Q: What is the target, and where does the binder sit on it?

A: It is a DUF2541 family protein from Sphingomonas. The modelled site spans strands and neighbouring loops, with several arginines among smaller residues.

Q: The target sequence is: MQSIALMIGLTMVATAVPAEPQRGRWITLGTATLRLDSSQGIIRVRGTDRYRQVRLCVERRAVRIETARVEFARGTPQVLNVRRTVGAGNCTTAETLRRPNMRTVRLNVGRQNHGARPIVSVQARW

The starting minibinder, 64 residues long, is: SAFQQAVIDLLDRRRDRLRARIDAAGGAGARRRKDRLDRFFWRLVGRFDDFYNRYLKPVFDALA

Folding the sequences together gives this model.
């Protein structure tokens, strides 16, 4: 009698319903230091994990980001029309990805020819 | 921070308006004038960003 009750109690603990995956943790997938005197930047995305949302984060120096072209393993690229100067330590608004399999983000940025080089990171989350 | 970015956004909108005025005026050299404007604006934004991070951000962080 007591052994059966203990087994039921342990079983209930061991079979706890899996929690829904929590959204919200941003993971850095790639980083590029932009070249001076260039309007272009390329960020190669590491790994094969799948994601739902993307944002761009800026460090070291503010940068004007016009567009970000998200290239997927398959399918048509997605163009993000950022059109905003993003301050160092800040990120763009999160955007929903049309496809989860990012490979490359190509940036069209305002040219800089003076000062520290901006650092741009691609962050994503499910 | 939200304050930092709001200031940058205001400056960014001013830049966009000034570029539109250059385009409306037209003529040869519009591209050069826009490039000069962008360089001036970029220095201005960069100086504000440095000032904010050096002097204002530590104060705001201490109040959090």

How are substitutions judged?

A: Their effects are inferred from how a model rates the interface, so structures and outcomes alike are computed, not measured. Each design is compared with the baseline, the best one so far.

Q: What does D12A do in the binder's first helix?

A: Predicted affinity is far lower. D12 forms a salt bridge with target R64 and rests against target T85, hydrogen bonding to its side chain and backbone. Alanine lacks the charge and polar atoms for this, and the binder cannot be placed reliably.

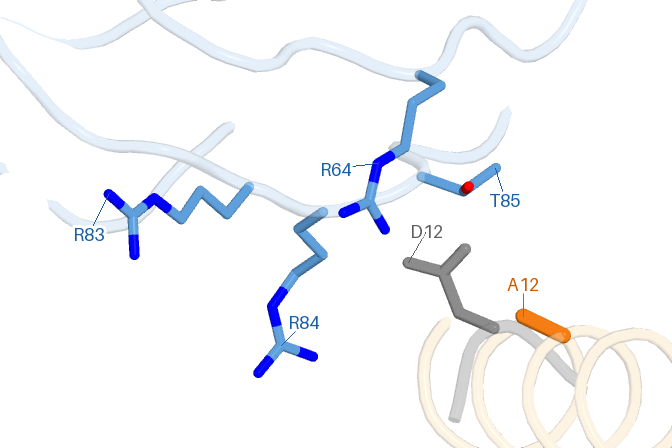
D12A, old side chain gray and new orange, with target R64, R83, R84 and T85 in blue. Dashes in these pictures mark polar contacts in a single prediction; the text follows the consensus of the predictions, so the two can differ.

Q: And D12N?

A: It also scores far below the baseline, with no dependable placement. Asparagine has much the same size as aspartate and can hydrogen bond, which suggests that the negative charge facing target R64 matters.

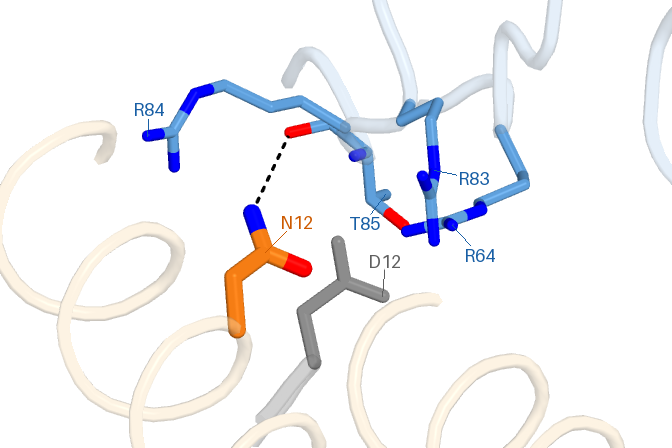
D12N beside target R64, R83, R84 and T85.

Q: What about D12H?

A: It is predicted to be very damaging, and the binding mode is uncertain. Histidine is bulkier and, like alanine and asparagine, has no negative charge, the likeliest common explanation. D12 stays.

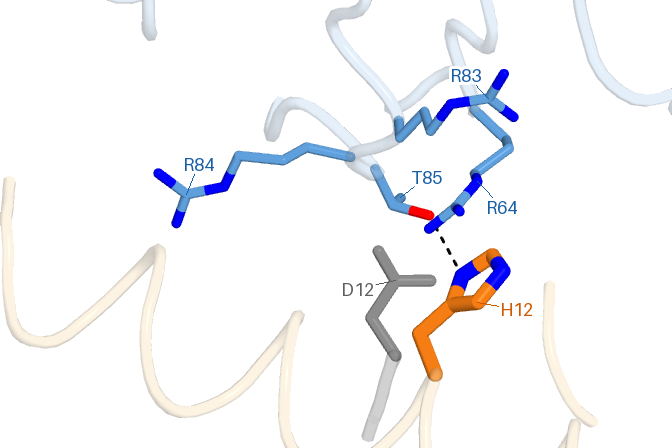
D12H with target R64, R83, R84 and T85.

Q: How does R15Q+D49N fare, with a substitution in each helix?

A: Predicted affinity drops sharply. Glutamine removes a positive charge near target R64, which should ease repulsion, while asparagine alters the group that hydrogen bonds to the backbone of target A88. No reliable complex emerges, and neither substitution can be blamed alone.

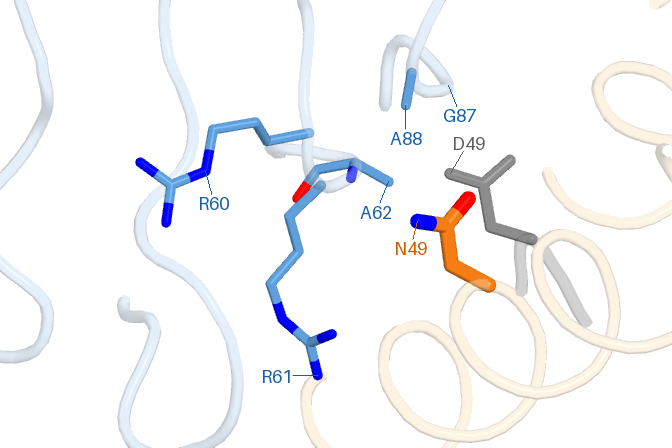
D49N near target R60, R61, A62, G87 and A88.

Q: What happens with Q4F, early in the first helix?

A: The design scores below the baseline. Q4 hydrogen bonds to target N90 and the backbone of target A88. A phenyl ring cannot do so, which may explain the loss, though its own position is unresolved.

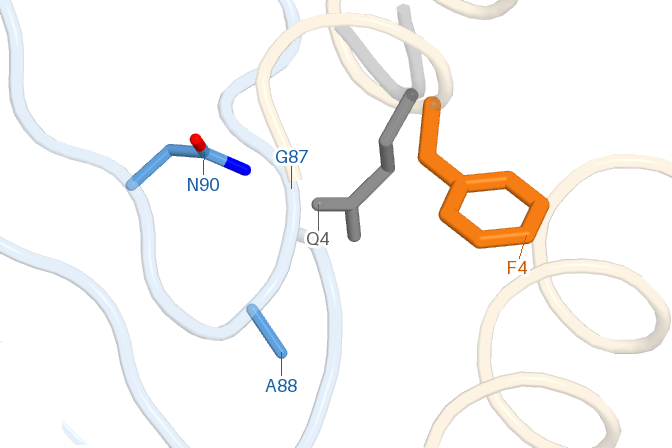
Q4F beside target G87, A88 and N90.

Q: And D49H, in the second helix?

A: It is predicted to be tolerated, scoring about the same. Histidine leans against target A88 instead of hydrogen bonding to its backbone. Binder Q4 also loses its bond to that backbone, while binder F41 gains contact with target T85. These shifts may cancel, and the baseline keeps D49.

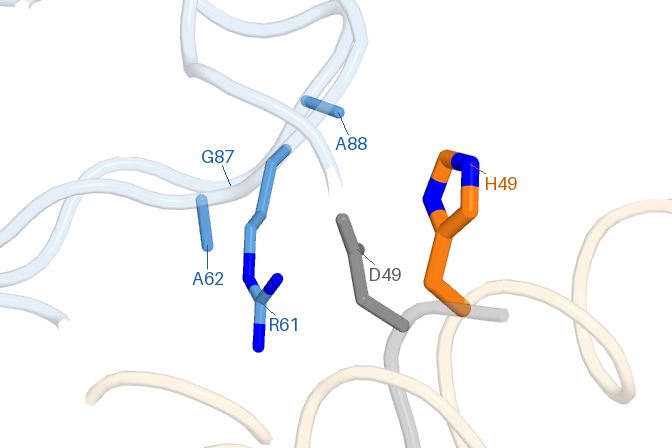
D49H with target R61, A62, G87 and A88.

Q: What comes of Q5D+W42L?

A: Predicted affinity is much lower. In the first helix, Q5 lies against target R84 and hydrogen bonds to target N90 and the backbone of T85 and G87. In the second, W42 contacts target T85 and Q112. Both side chains shrink, but their effects cannot be separated here, and the new contacts are unclear.

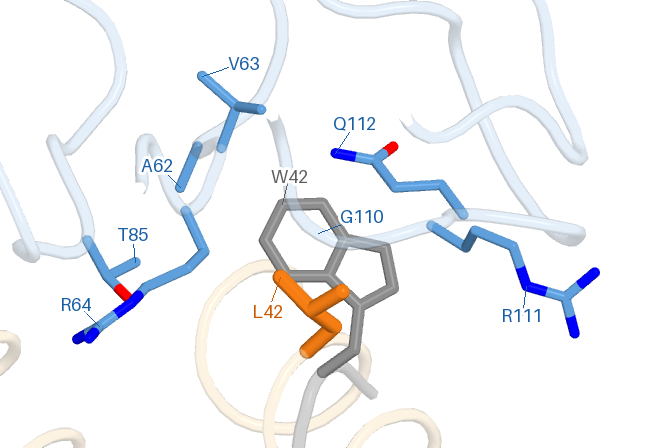
W42L laid onto the earlier design's pose, near target residues including T85 and Q112.

Q: What does Q5E do by itself?

A: It scores far below the baseline, without a trustworthy placement. Glutamate keeps glutamine's length but cannot donate hydrogen bonds to backbone carbonyls. The target's backbone here probably needs the amide, despite the positive target R84 nearby.

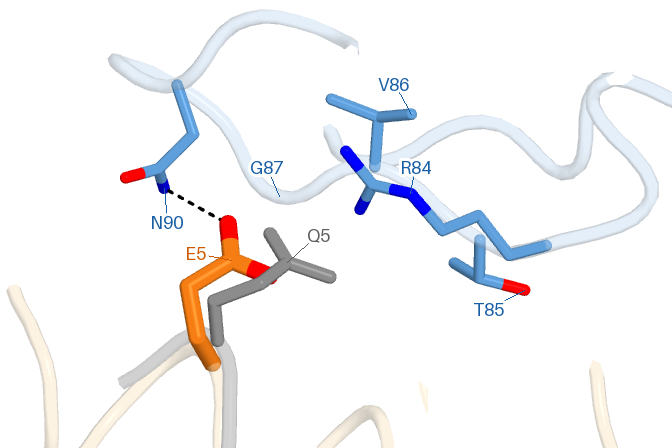
Q5E with target R84, T85, V86, G87 and N90.

Q: How about G46A, in the second helix?

A: Predicted affinity is higher, and G46A enters the baseline. Both residues only graze target R61, so the contacts do not explain the gain. Alanine may steady the helix, since it favors helical structure more than glycine does.

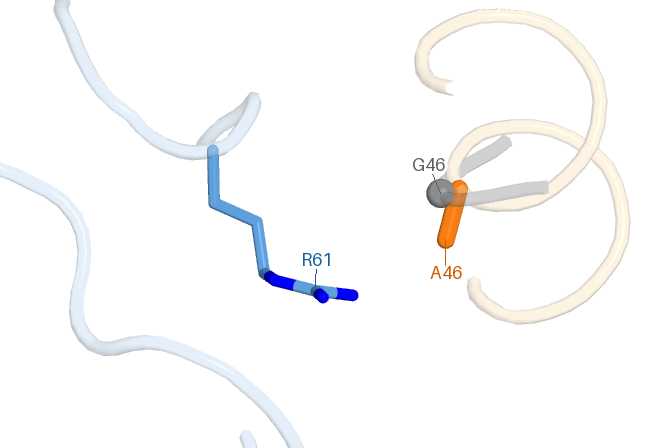
G46A beside target R61.

Q: What about S1R, at the binder's N-terminus?

A: It is predicted to be highly damaging. S1 hydrogen bonds to target N90 through its own backbone, which arginine could also do, yet the binder's position becomes uncertain. A long, positive side chain may be hard to accommodate beside this arginine-rich surface.

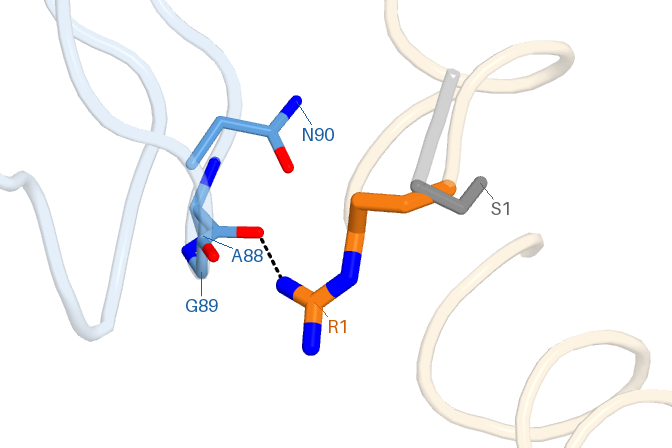
S1R near target A88, G89 and N90.

Q: And W42L alone, on the baseline carrying A46?

A: That scores above the baseline and is carried forward. Here tryptophan contacts target R61, A62, V63 and Q112, and leucine keeps only Q112. Binder D16 loses a salt bridge with target R64, but binder V45 now meets target T85, and binder D49 hydrogen bonds to the backbone of target A62. The smaller side chain may let the helix settle differently. This points toward Q5D as the trouble in the earlier pair, although that design had G46.

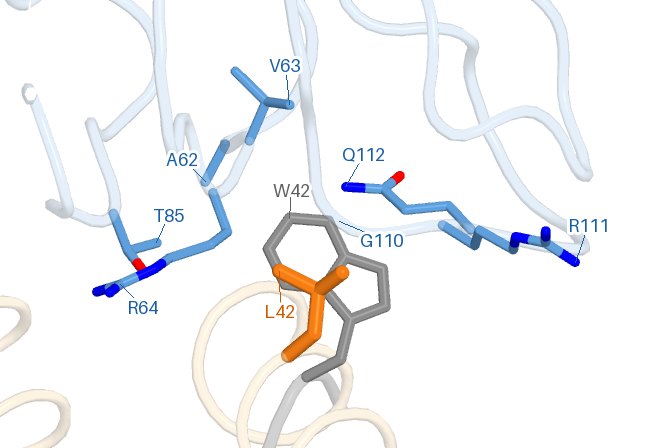
W42L among target residues including A62, V63, T85 and Q112.

Q: What does I8R do in the first helix?

A: Predicted affinity falls steeply. I8 presses against target T85, whereas the arginine design has no well-defined complex. Trading a compact hydrophobic group for a long, charged one probably disrupts that fit.

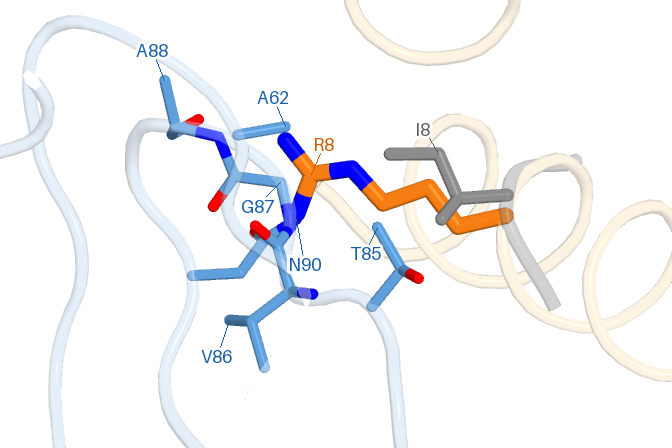
I8R laid onto the earlier design's pose, near target residues including T85, V86 and G87.

Q: And its neighbour, D9N?

A: It is predicted to be damaging. The salt bridge with target R84 disappears, leaving asparagine just brushing target T85, and binder Q5 loses its contact with R84 too. The charge may help hold that arginine in place.

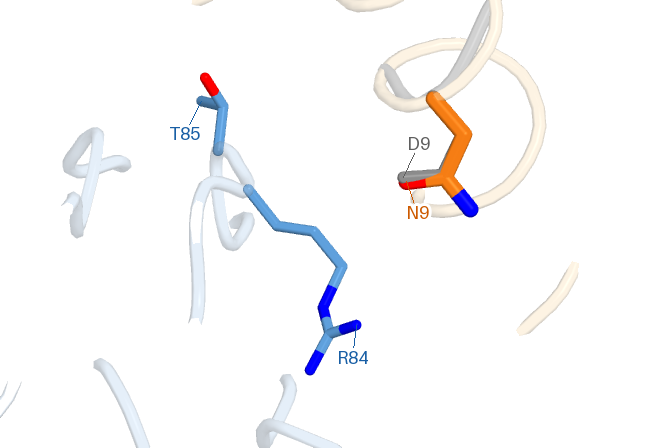
D9N with target R84 and T85.

Q: How does D35E+A46Q fare in the second helix?

A: It is predicted to be strongly advantageous, and both substitutions join the baseline. Where alanine hardly reaches target R61, glutamine lies against R61 and A62 and hydrogen bonds to the A62 backbone and target Q112. Binder D50 gains a salt bridge with R61. Binder D49 gains contact with target G87 but gives up its bond to A62, and binder L42 leaves Q112. Neither residue at binder position 35 has a lasting target contact, so Q46 looks the likelier cause, but this pair does not isolate it.

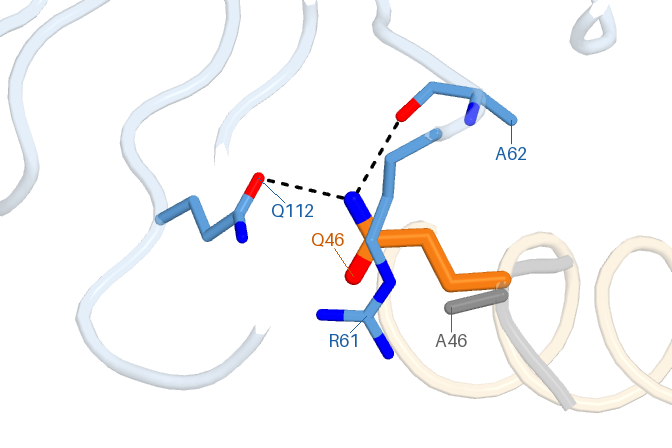
A46Q with target R61, A62 and Q112.

Q: What follows from Q46G?

A: Predicted affinity is lower, so Q46 stays. Glycine makes no sustained contact, and glutamine's interactions with target R61, A62 and Q112 vanish. Binder L42 returns to Q112 and binder D49 to the A62 backbone without making up the difference. With E35 unchanged, this supports a contribution from glutamine itself.

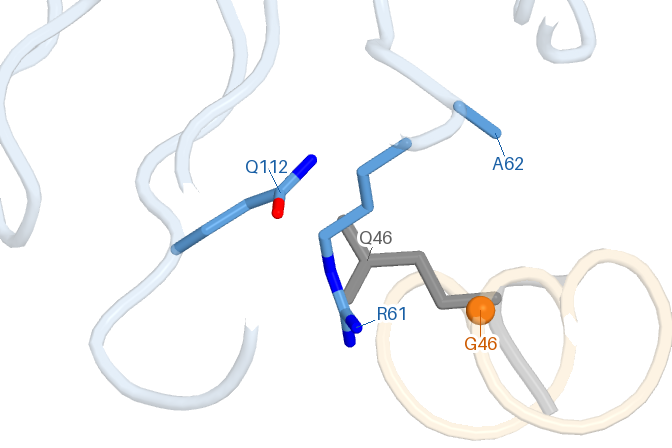
Q46G beside target R61, A62 and Q112.

Q: And R43E, in the same helix?

A: Predicted affinity is essentially unchanged, and the baseline keeps R43. Arginine rests against target H114, while glutamate only skims it. Tolerance of a reversed charge suggests that this contact contributes little.

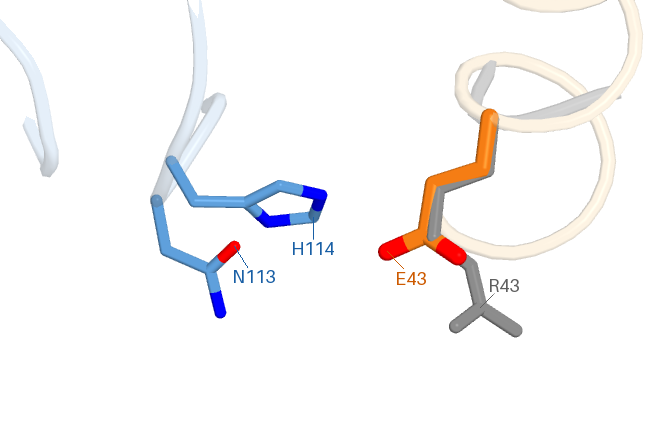
R43E near target N113 and H114.

Q: Which design is best overall?

A: The one carrying D35E+W42L+G46Q relative to the start. It scores far above the starting design, and its interface is predicted with confidence.

Its sequence is: SAFQQAVIDLLDRRRDRLRARIDAAGGAGARRRKERLDRFFLRLVQRFDDFYNRYLKPVFDALA

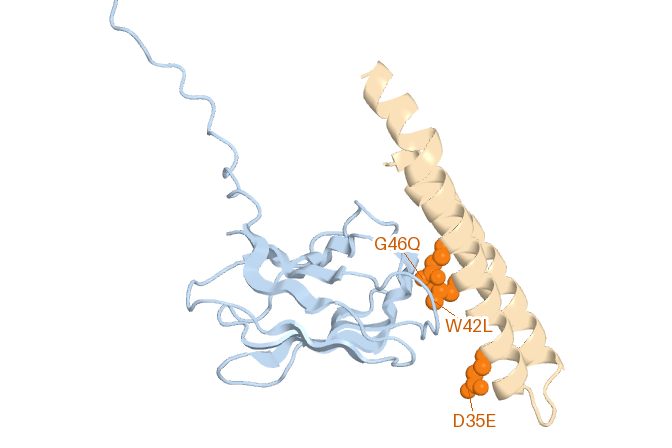
The whole final complex, target pale blue and binder pale orange, with side chains that differ from the start as orange spheres.

Q: What does this target want from a binder?

A: On the first helix, the predictions favor aspartates at 9 and 12, facing target R84 and R64, and hydrophobic isoleucine at 8 against target T85. They also favor glutamines at 4 and 5, whose amides bond to target N90 and the backbone between T85 and A88.

On the second helix, they favor leucine over tryptophan at 42 and glutamine at 46, reaching target A62 and Q112. Binder V45, D49 and D50 add contacts around it. Histidine at 49 and glutamate at 43 are tolerated, and any benefit of E35 is unproven.

The predictions argue against neutralizing binder D9 or D12, replacing the amide at 4 with a ring or at 5 with an acid, and putting arginine at 1 or 8. Negative charge appears to help where it pairs with a particular target arginine, but not where the target's backbone needs a hydrogen bond donor.